# A helical minibinder against a Paenibacillus epimerase

The target is a nucleoside-diphosphate sugar epimerase from Paenibacillus, or possibly one domain of it: MNNLQSKYETLLEEERLLADKIESCEECVEAILDYIAKKADTIHVLTAEEIVSAVHAIGKDLQTELLHVKLERSIVSNKLSGVL

The starting design is a minibinder of 93 residues: SEEEVAGMSSAEIIQEIVKLYKQERKAFKKLRKVVAAGDSAESRAKRREIQKEIDELQKEIEVLSGNPEARFLYSILNKLAEFDIFSVPLESL

Predicted structure:
């Protein structure tokens, strides 16, 4: 029971950290889009697309990890409540 | 509006698309919070209201993206939406 409760709390902290990282990625994407819009007449379009795609890919990997953590936390939560 | 779009430069259109995209992201965040708060008649009504706002923003972005110089930006935005947890409420997954 102590190990399971400790696991639950660890997963909650991981979930919170991942959510913060994803928010940072989204904020960076929006800042880059603002820059692209401001410099649209001079920017090399293919390079701009590659930069946004790279930051987005980091965010997508984090979103995938967050889903895994949420599913694992749900399983642990059910074990703690005796549902499983 | 079509009248407002006709009077806009390509640079203005591109900047407006980014502004509308940010508004769309905020609306998706509101929708996610309403979904997370639970299922009720009031929650379902609010979800429909927010979804209508999102649909209107997406339509306006699509109209502005008819400008050929803005097409690259629309392509970027569509890629951002393909696999994004804010585009699909996590509770529905």
């Amino acid at each position: 029971m102590n190990n399971l409760q400790s696991k639950y709390e660890t997963l909650l902290e991981e979930e919170r950290l991942l959510a913060d990282k994803i928010e940072s990625c989204e904020e960076c994407v929006e800042a880059i889009l603002d820059y692209i819009a401001k410099k649209a007449d001079t920017i090399h379009v293919l390079t701009a697309e590659e930069i946004v795609s790279a930051v987005h890919a980091i965010g997508k990997d984090l979103q995938t990890e967050l889903l895994h953590v949420k599913l694992e936390r749900s399983i642990v939560s059910n074990k703690l409540s005796g549902v499983l | 509006s079509e009248e407002e779009v006709a009077g806009m430069s390509s640079a203005e259109i591109i900047q407006e698309i980014v502004k509308l995209y940010k508004q769309e992201r905020k609306a998706f965040k509101k929708l996610r919070k309403v979904v997370a708060a639970g299922d009720s008649a009031e929650s379902r009504a609010k979800r429909r209201e927010i979804q209508k706002e999102i649909d209107e923003l997406q339509k306006e972005i699509e109209v502005l993206s008819g400008n050929p110089e803005a097409r690259f930006l629309y392509s970027i935005l569509n890629k951002l939406a393909e696999f994004d947890i804010f585009s699909v409420p996590l509770e529905s997954l």

The site is a long, helical surface of the target. At one end, target Leu33, Ile36, Ala37, Ala40 and Val45 form a nonpolar patch, which continues toward the middle through Val29 and Val52. Acidic target residues flank it, with Glu23, Glu26, Glu30 and Asp34 on one side and Glu49 on the other. The surface then runs past target His56 and Gln63 to Leu66, Leu67 and Lys70. The starting binder meets the site with its helices 2 and 4.

Each mutant is made from the running best and ranked against it. All structures and binding effects described here, however plausible, are computed predictions and not measurements.

## Helices 2 and 4 around the acidic flank

The first mutant carries E24Q, in helix 2, and ranks level with the starting design. Neither the binder's Glu24 nor the glutamine that replaces it keeps a lasting contact with the target. The substitution removes a charge while preserving size, which seems to matter little away from the interface. The starting design remains the running best.

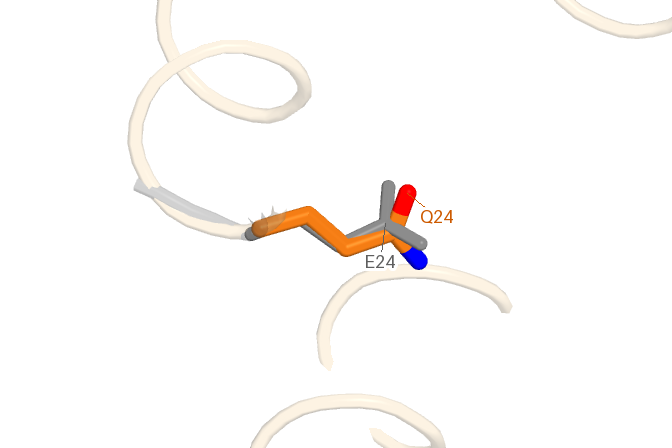
The E24Q substitution, with the old side chain in gray and the new one in orange; target residues, blue in close-ups, are too distant to be drawn here. The close-ups each come from a single predicted structure, whose polar contacts are dashed; the discussion ignores those that don't recur across predictions.

Combining K29R in helix 2 with S87N and E91Y in helix 4 gives a mutant that ranks higher. Binder Lys29 forms salt bridges with target Glu23 and Glu26, whereas Arg29 pairs with target Glu30. Binder position 87 has no settled partner as either serine or asparagine. Binder Glu91 has none either, but Tyr91 rests against target Leu66, a natural partner for an aromatic ring. Elsewhere, binder Val18 gains contact with target Ala37, and binder Lys79 lies closer along target Glu49. This comparison alone cannot divide the credit among the substitutions, and all three are carried forward.

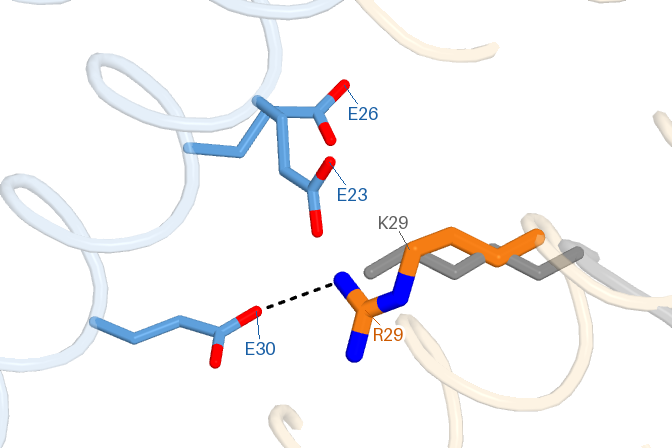
The K29R substitution beside target Glu23, Glu26 and Glu30.

With K22R and R32V in helix 2 and L80K in helix 4, the design ranks far lower. Binder Arg22 keeps the salt bridge that lysine makes to target Asp34 and adds one to Glu30, while binder Val32 gives up the arginine's bridge to target Glu26. Binder Leu80 sits among target Val29, Val52 and His56; Lys80 still meets Val29 but turns toward target Glu26 and Glu30. The whole binder shifts, so that its Glu82 hydrogen-bonds to target His56 and Gln63 and its Arg25 loses the bridge to target Glu26. A charge placed in a largely nonpolar seat could explain the movement, although L80K is not tested alone. None of the three is kept.

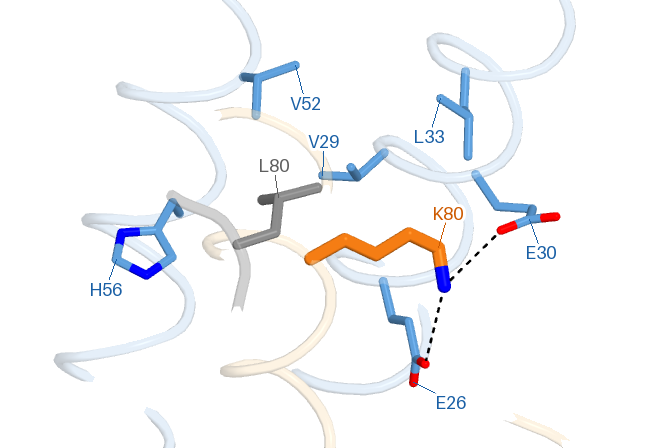
The L80K substitution among target Glu26, Val29, Glu30, Leu33, Val52 and His56.

## Along helix 4

The single substitution A81Y ranks higher and joins the running best. Neither Ala81 nor Tyr81 of the binder holds a steady contact with the target, so the contacts do not explain the gain. The larger side chain may support the binder's own fold, but that is conjecture.

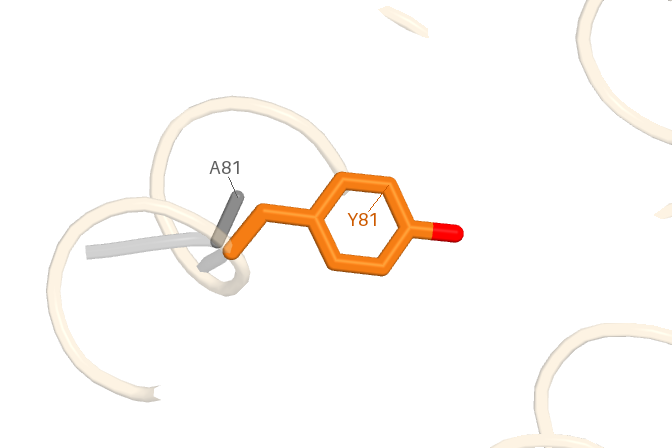
The A81Y substitution, with no target residue near enough to be drawn.

The F72W mutant ranks lower and is set aside. Binder Trp72 covers target Ile36 and Val45, just as Phe72 does, and the differences appear elsewhere. Binder Lys79 loses its salt bridge to target Glu49, and binder Val18 parts from target Asp34, while binder Phe83 gains contact with target Ile22 and Glu26. The larger indole finds no new partner of its own and may disturb the seating of the helices.

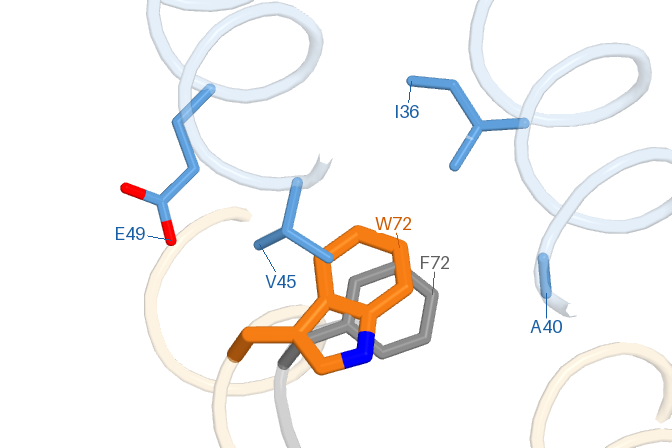
The F72W substitution with target Ile36, Ala40, Val45 and Glu49.

Y91E, which restores the starting residue, ranks lower than the running best. Binder Glu91 now forms a salt bridge with target Lys70, but the tyrosine's contact with target Leu66 is gone. The neighboring binder Leu90 also comes away from target Leu67 and Lys70, and binder Gln15 from target Ala37. This reversion isolates one of the three substitutions adopted together and shows that Tyr91 contributes in the present background. An exposed ion pair appears to be poor compensation for nonpolar contact here, and the tyrosine stays.

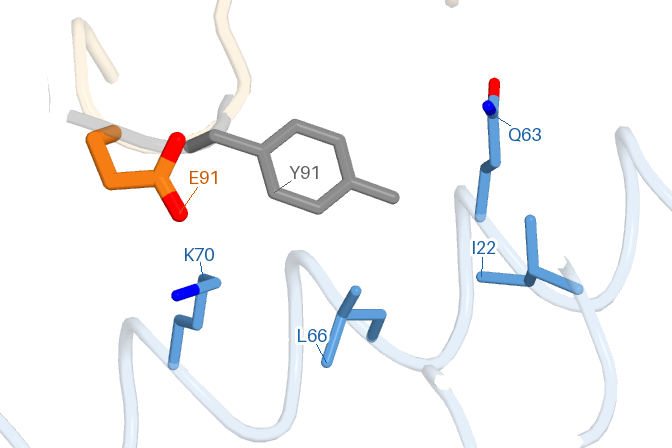
The Y91E substitution with target Ile22, Gln63, Leu66 and Lys70.

The design bearing I76W ranks far lower. Binder Ile76 fits against target Glu49 and Val52, and Trp76 reaches these as well as target Leu33, Ile36 and Ala48. At the same time, binder Val18 and Lys22 lose their close fit against target Asp34, and binder Tyr91 leaves target Leu66. The bulky ring probably acts as a wedge, touching more of the target locally at the expense of the fit elsewhere. Ile76 is retained.

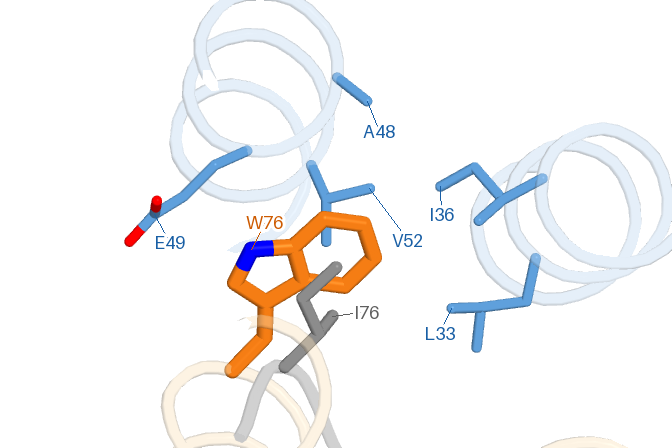
The I76W substitution among target Leu33, Ile36, Ala48, Glu49 and Val52.

Together, F72W, I76L and F86K rank lower. Binder Trp72 and Leu76 keep the target partners of the residues they replace, and binder position 86 has no regular partner before or after. Lost are the bridge from binder Lys79 to target Glu49 and the contacts of binder Leu80 with target Val29 and binder Tyr91 with target Leu66. Because F72W ranks lower by itself, it may account for the result, leaving the effects of the other two unresolved. The running best is unchanged.

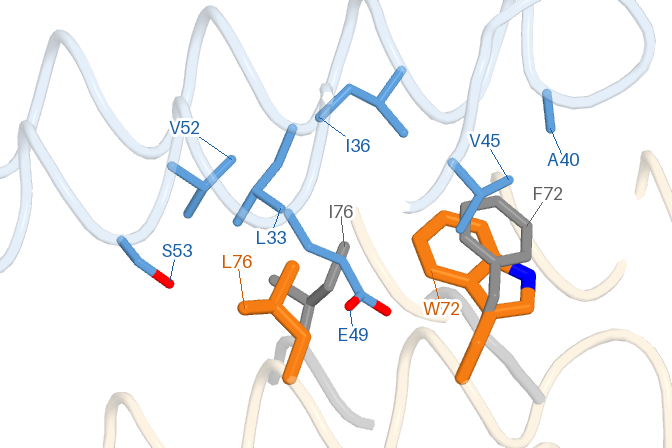
The F72W and I76L substitutions with target residues including Ile36, Val45, Glu49 and Val52.

## The polar flanks and the binder's C-terminal end

A mutant combining R25Q in helix 2 with K79I and Y91K in helix 4 ranks far lower. Binder Arg25 bridges to target Glu26 and lies along Glu30, whereas the neutral Gln25 only grazes Glu30. Binder Ile79 exchanges the lysine's pairing with target Glu49 for contact with target His56, including a backbone hydrogen bond. Binder Lys91 finds nothing to replace target Leu66, and the terminal binder Leu93 loses its backbone hydrogen bonds to target Lys70 and Arg73. With several regions altered at once, no single substitution can be blamed, and all are discarded.

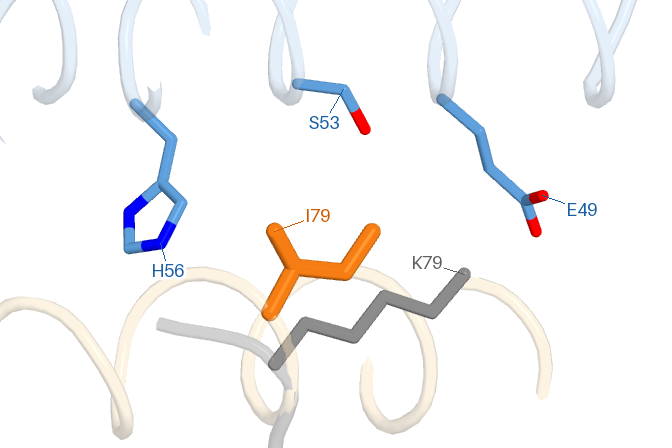
The K79I substitution beside target Glu49, Ser53 and His56.

E60K in helix 3, made with S75N and Y91A in helix 4, ranks lower and is not adopted. Binder positions 60 and 75 make no persistent contact with the target in either form. Binder Ala91 does not reach target Leu66, and binder Leu93 again loses its backbone hydrogen bonds to target Lys70 and Arg73. Removal of the ring is a likely contributor, given the result for Y91E, though effects of the other substitutions cannot be excluded.

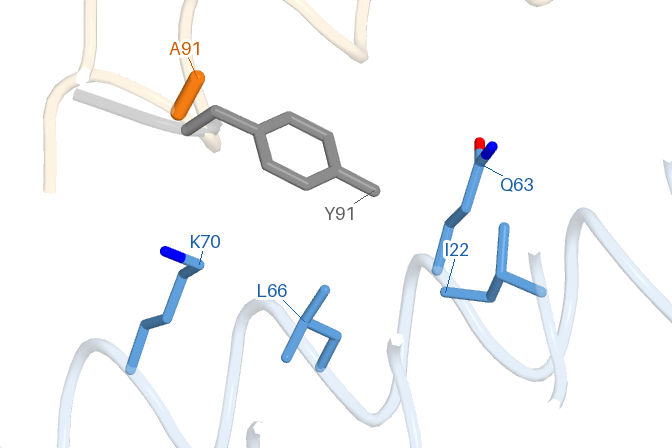
The Y91A substitution with target Ile22, Gln63, Leu66 and Lys70.

L93M, in the binder's terminal loop, ranks lower. Binder Leu93 nestles against target Lys70 and Leu71 while making backbone hydrogen bonds to target Lys70 and Arg73. Met93 only brushes Lys70 and Leu71. Both side chains are hydrophobic, so shape is the likelier difference: branched leucine may hold the chain end in place better than flexible methionine. The leucine is kept.

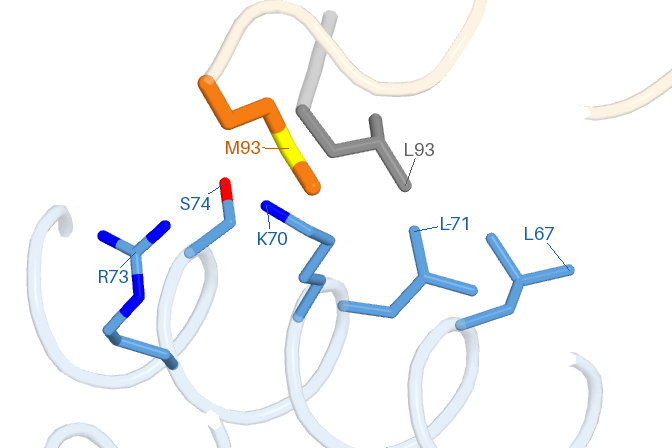
The L93M substitution with target Leu67, Lys70, Leu71, Arg73 and Ser74.

Back in helix 2, R29H yields a design that ranks lower. The salt bridge from binder Arg29 to target Glu30 gives way to a hydrogen bond and close contact between His29 and target Glu26. Binder Arg32 loses its own bridge to that glutamate, and binder Lys22 and Arg25 fit less closely against target Asp34 and Glu30, respectively. A shorter, mostly uncharged histidine may unsettle the surrounding network of charges. Arg29 stays in the running best.

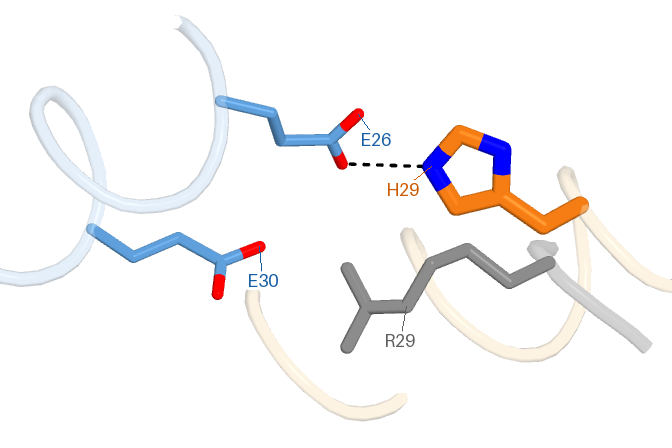
The R29H substitution beside target Glu26 and Glu30.

The ranking is essentially unchanged by K79R, in helix 4. Binder Lys79 lies against target Glu49 and forms a salt bridge with it, while Arg79 makes only glancing contact with target Glu49, Ser53 and His56. Binder Leu90 gains target Gln63, and binder Gln15 loses target Ala37. The bridge to Glu49 therefore seems dispensable, which cautions against using its loss to explain earlier results. The running best keeps lysine.

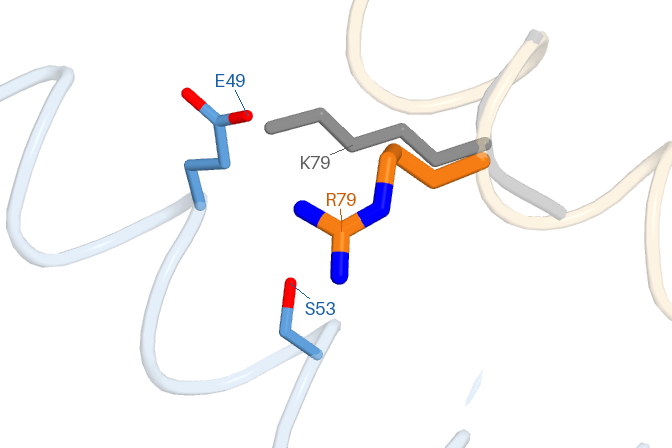
The K79R substitution beside target Glu49 and Ser53.

The R25D mutant, altered in helix 2, ranks far lower and is dropped. Binder Arg25 pairs with target Glu26 and lies along Glu30, but with Asp25 the binder cannot be placed reliably, so no new contacts can be described. The probable cause is electrostatic, since the substitution removes a salt bridge and sets a negative charge opposite the target's acidic flank.

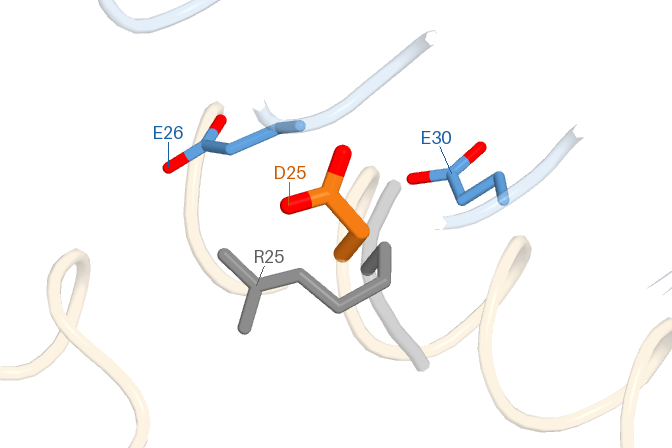
The R25D substitution, laid onto the earlier design's pose, with target Glu26 and Glu30.

## The nonpolar patches at either end

L90Q, near the end of helix 4, ranks lower. Binder Leu90 lies against target Leu66, Leu67 and Lys70, whereas Gln90 merely skims Leu67. Its neighbors loosen too: binder Tyr91 leaves target Leu66, and binder Leu93 loses its hold on target Lys70. A new bridge from binder Arg29 to target Glu26 does not make up the difference. A polar amide seems ill suited to this leucine-rich patch, and Leu90 is retained.

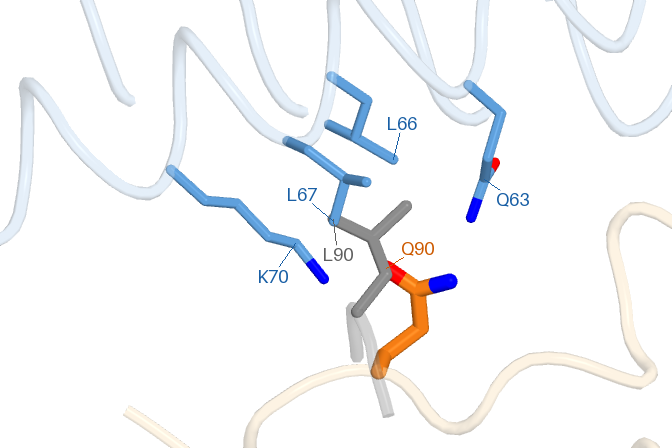
The L90Q substitution among target Gln63, Leu66, Leu67 and Lys70.

At the opposite end of the site, V18K in helix 2 ranks far lower. Binder Val18 is tucked against target Leu33, Asp34 and Ala37, and the lysine mutant yields no trustworthy arrangement of the complex. Although target Asp34 offers an opposite charge, the space is probably too tight and too nonpolar for a long, charged side chain. Valine remains.

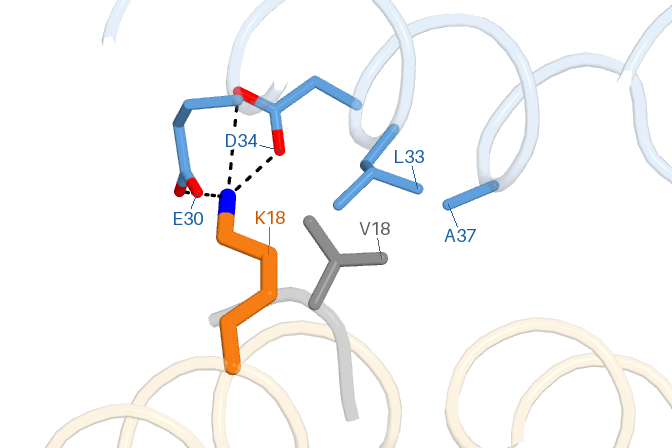
The V18K substitution with target Glu30, Leu33, Asp34 and Ala37.

With P89F, in helix 4, the design ranks higher and becomes the running best. Binder Pro89 has no stable target partner, and Phe89 makes only faint contact with target Leu67. Elsewhere, binder Ile76 extends to target Ser53 and His56, and binder Arg25 moves its close contact from target Glu30 to Glu26. Binder Val18 parts from target Asp34, and binder Arg29 loses its bridge to target Glu30. The ring's own contact seems too light to explain the gain. Proline lacks the backbone amide hydrogen that a regular helix uses, so replacing it may let helix 4 settle better along the target.

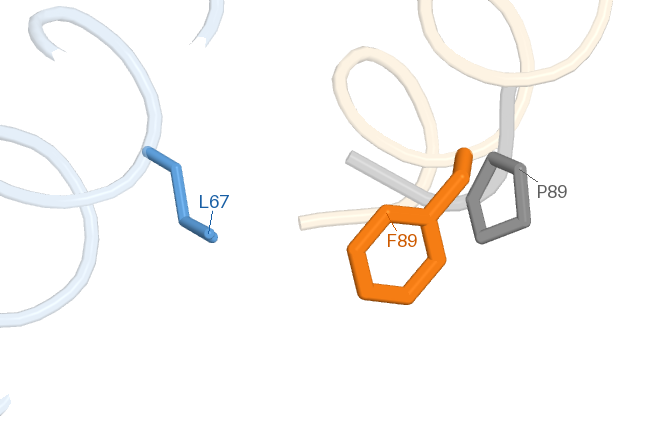
The P89F substitution beside target Leu67.

## The interface as a whole

The best design overall carries K29R, A81Y, S87N, P89F and E91Y. It ranks far higher than the starting design, and its interface is predicted with confidence.

Its sequence is: SEEEVAGMSSAEIIQEIVKLYKQERKAFRKLRKVVAAGDSAESRAKRREIQKEIDELQKEIEVLSGNPEARFLYSILNKLYEFDIFNVFLYSL

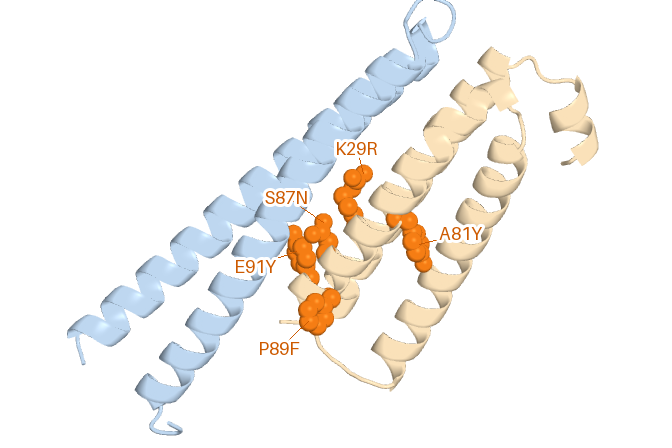
The whole final complex, with the target in pale blue, the binder in pale orange and the side chains that differ from the start as orange spheres.

The predictions favor a binder that lays closely fitted nonpolar side chains along the site. Binder Ile14, Val18 and Tyr21 cover the patch formed by target Leu33, Ala37 and Ala40, while binder Phe72, Ile76 and Leu80 follow the surface from target Ile36 and Val45 to Val29, Val52 and His56. Binder Phe83 continues to target Ile22, Gly59, Lys60 and Gln63, and binder Asn87 now hydrogen-bonds to target Glu26 and Gln63. Extra bulk is disfavored at binder positions 72 and 76, as is lysine at 18 and possibly at 80.

Opposite the acidic flank, the predictions favor long, positively charged side chains, with binder Lys22 paired to target Asp34 and binder Arg25 and Arg32 to target Glu26. An acidic residue at binder position 25 is strongly disfavored. Arginine is preferred to histidine at 29, although its salt bridge does not persist, and position 79 accepts lysine or arginine.

At the binder's C-terminal end, the predictions favor leucine at 90 against target Leu66, Leu67 and Lys70, and leucine at 93 against target Lys70; glutamine at the former and methionine at the latter both rank lower. They also prefer tyrosine at 81 and 91 and phenylalanine over proline at 89. None of these aromatic residues holds a firm target contact in the final complex, so their value may lie in shaping the helix that presents the rest.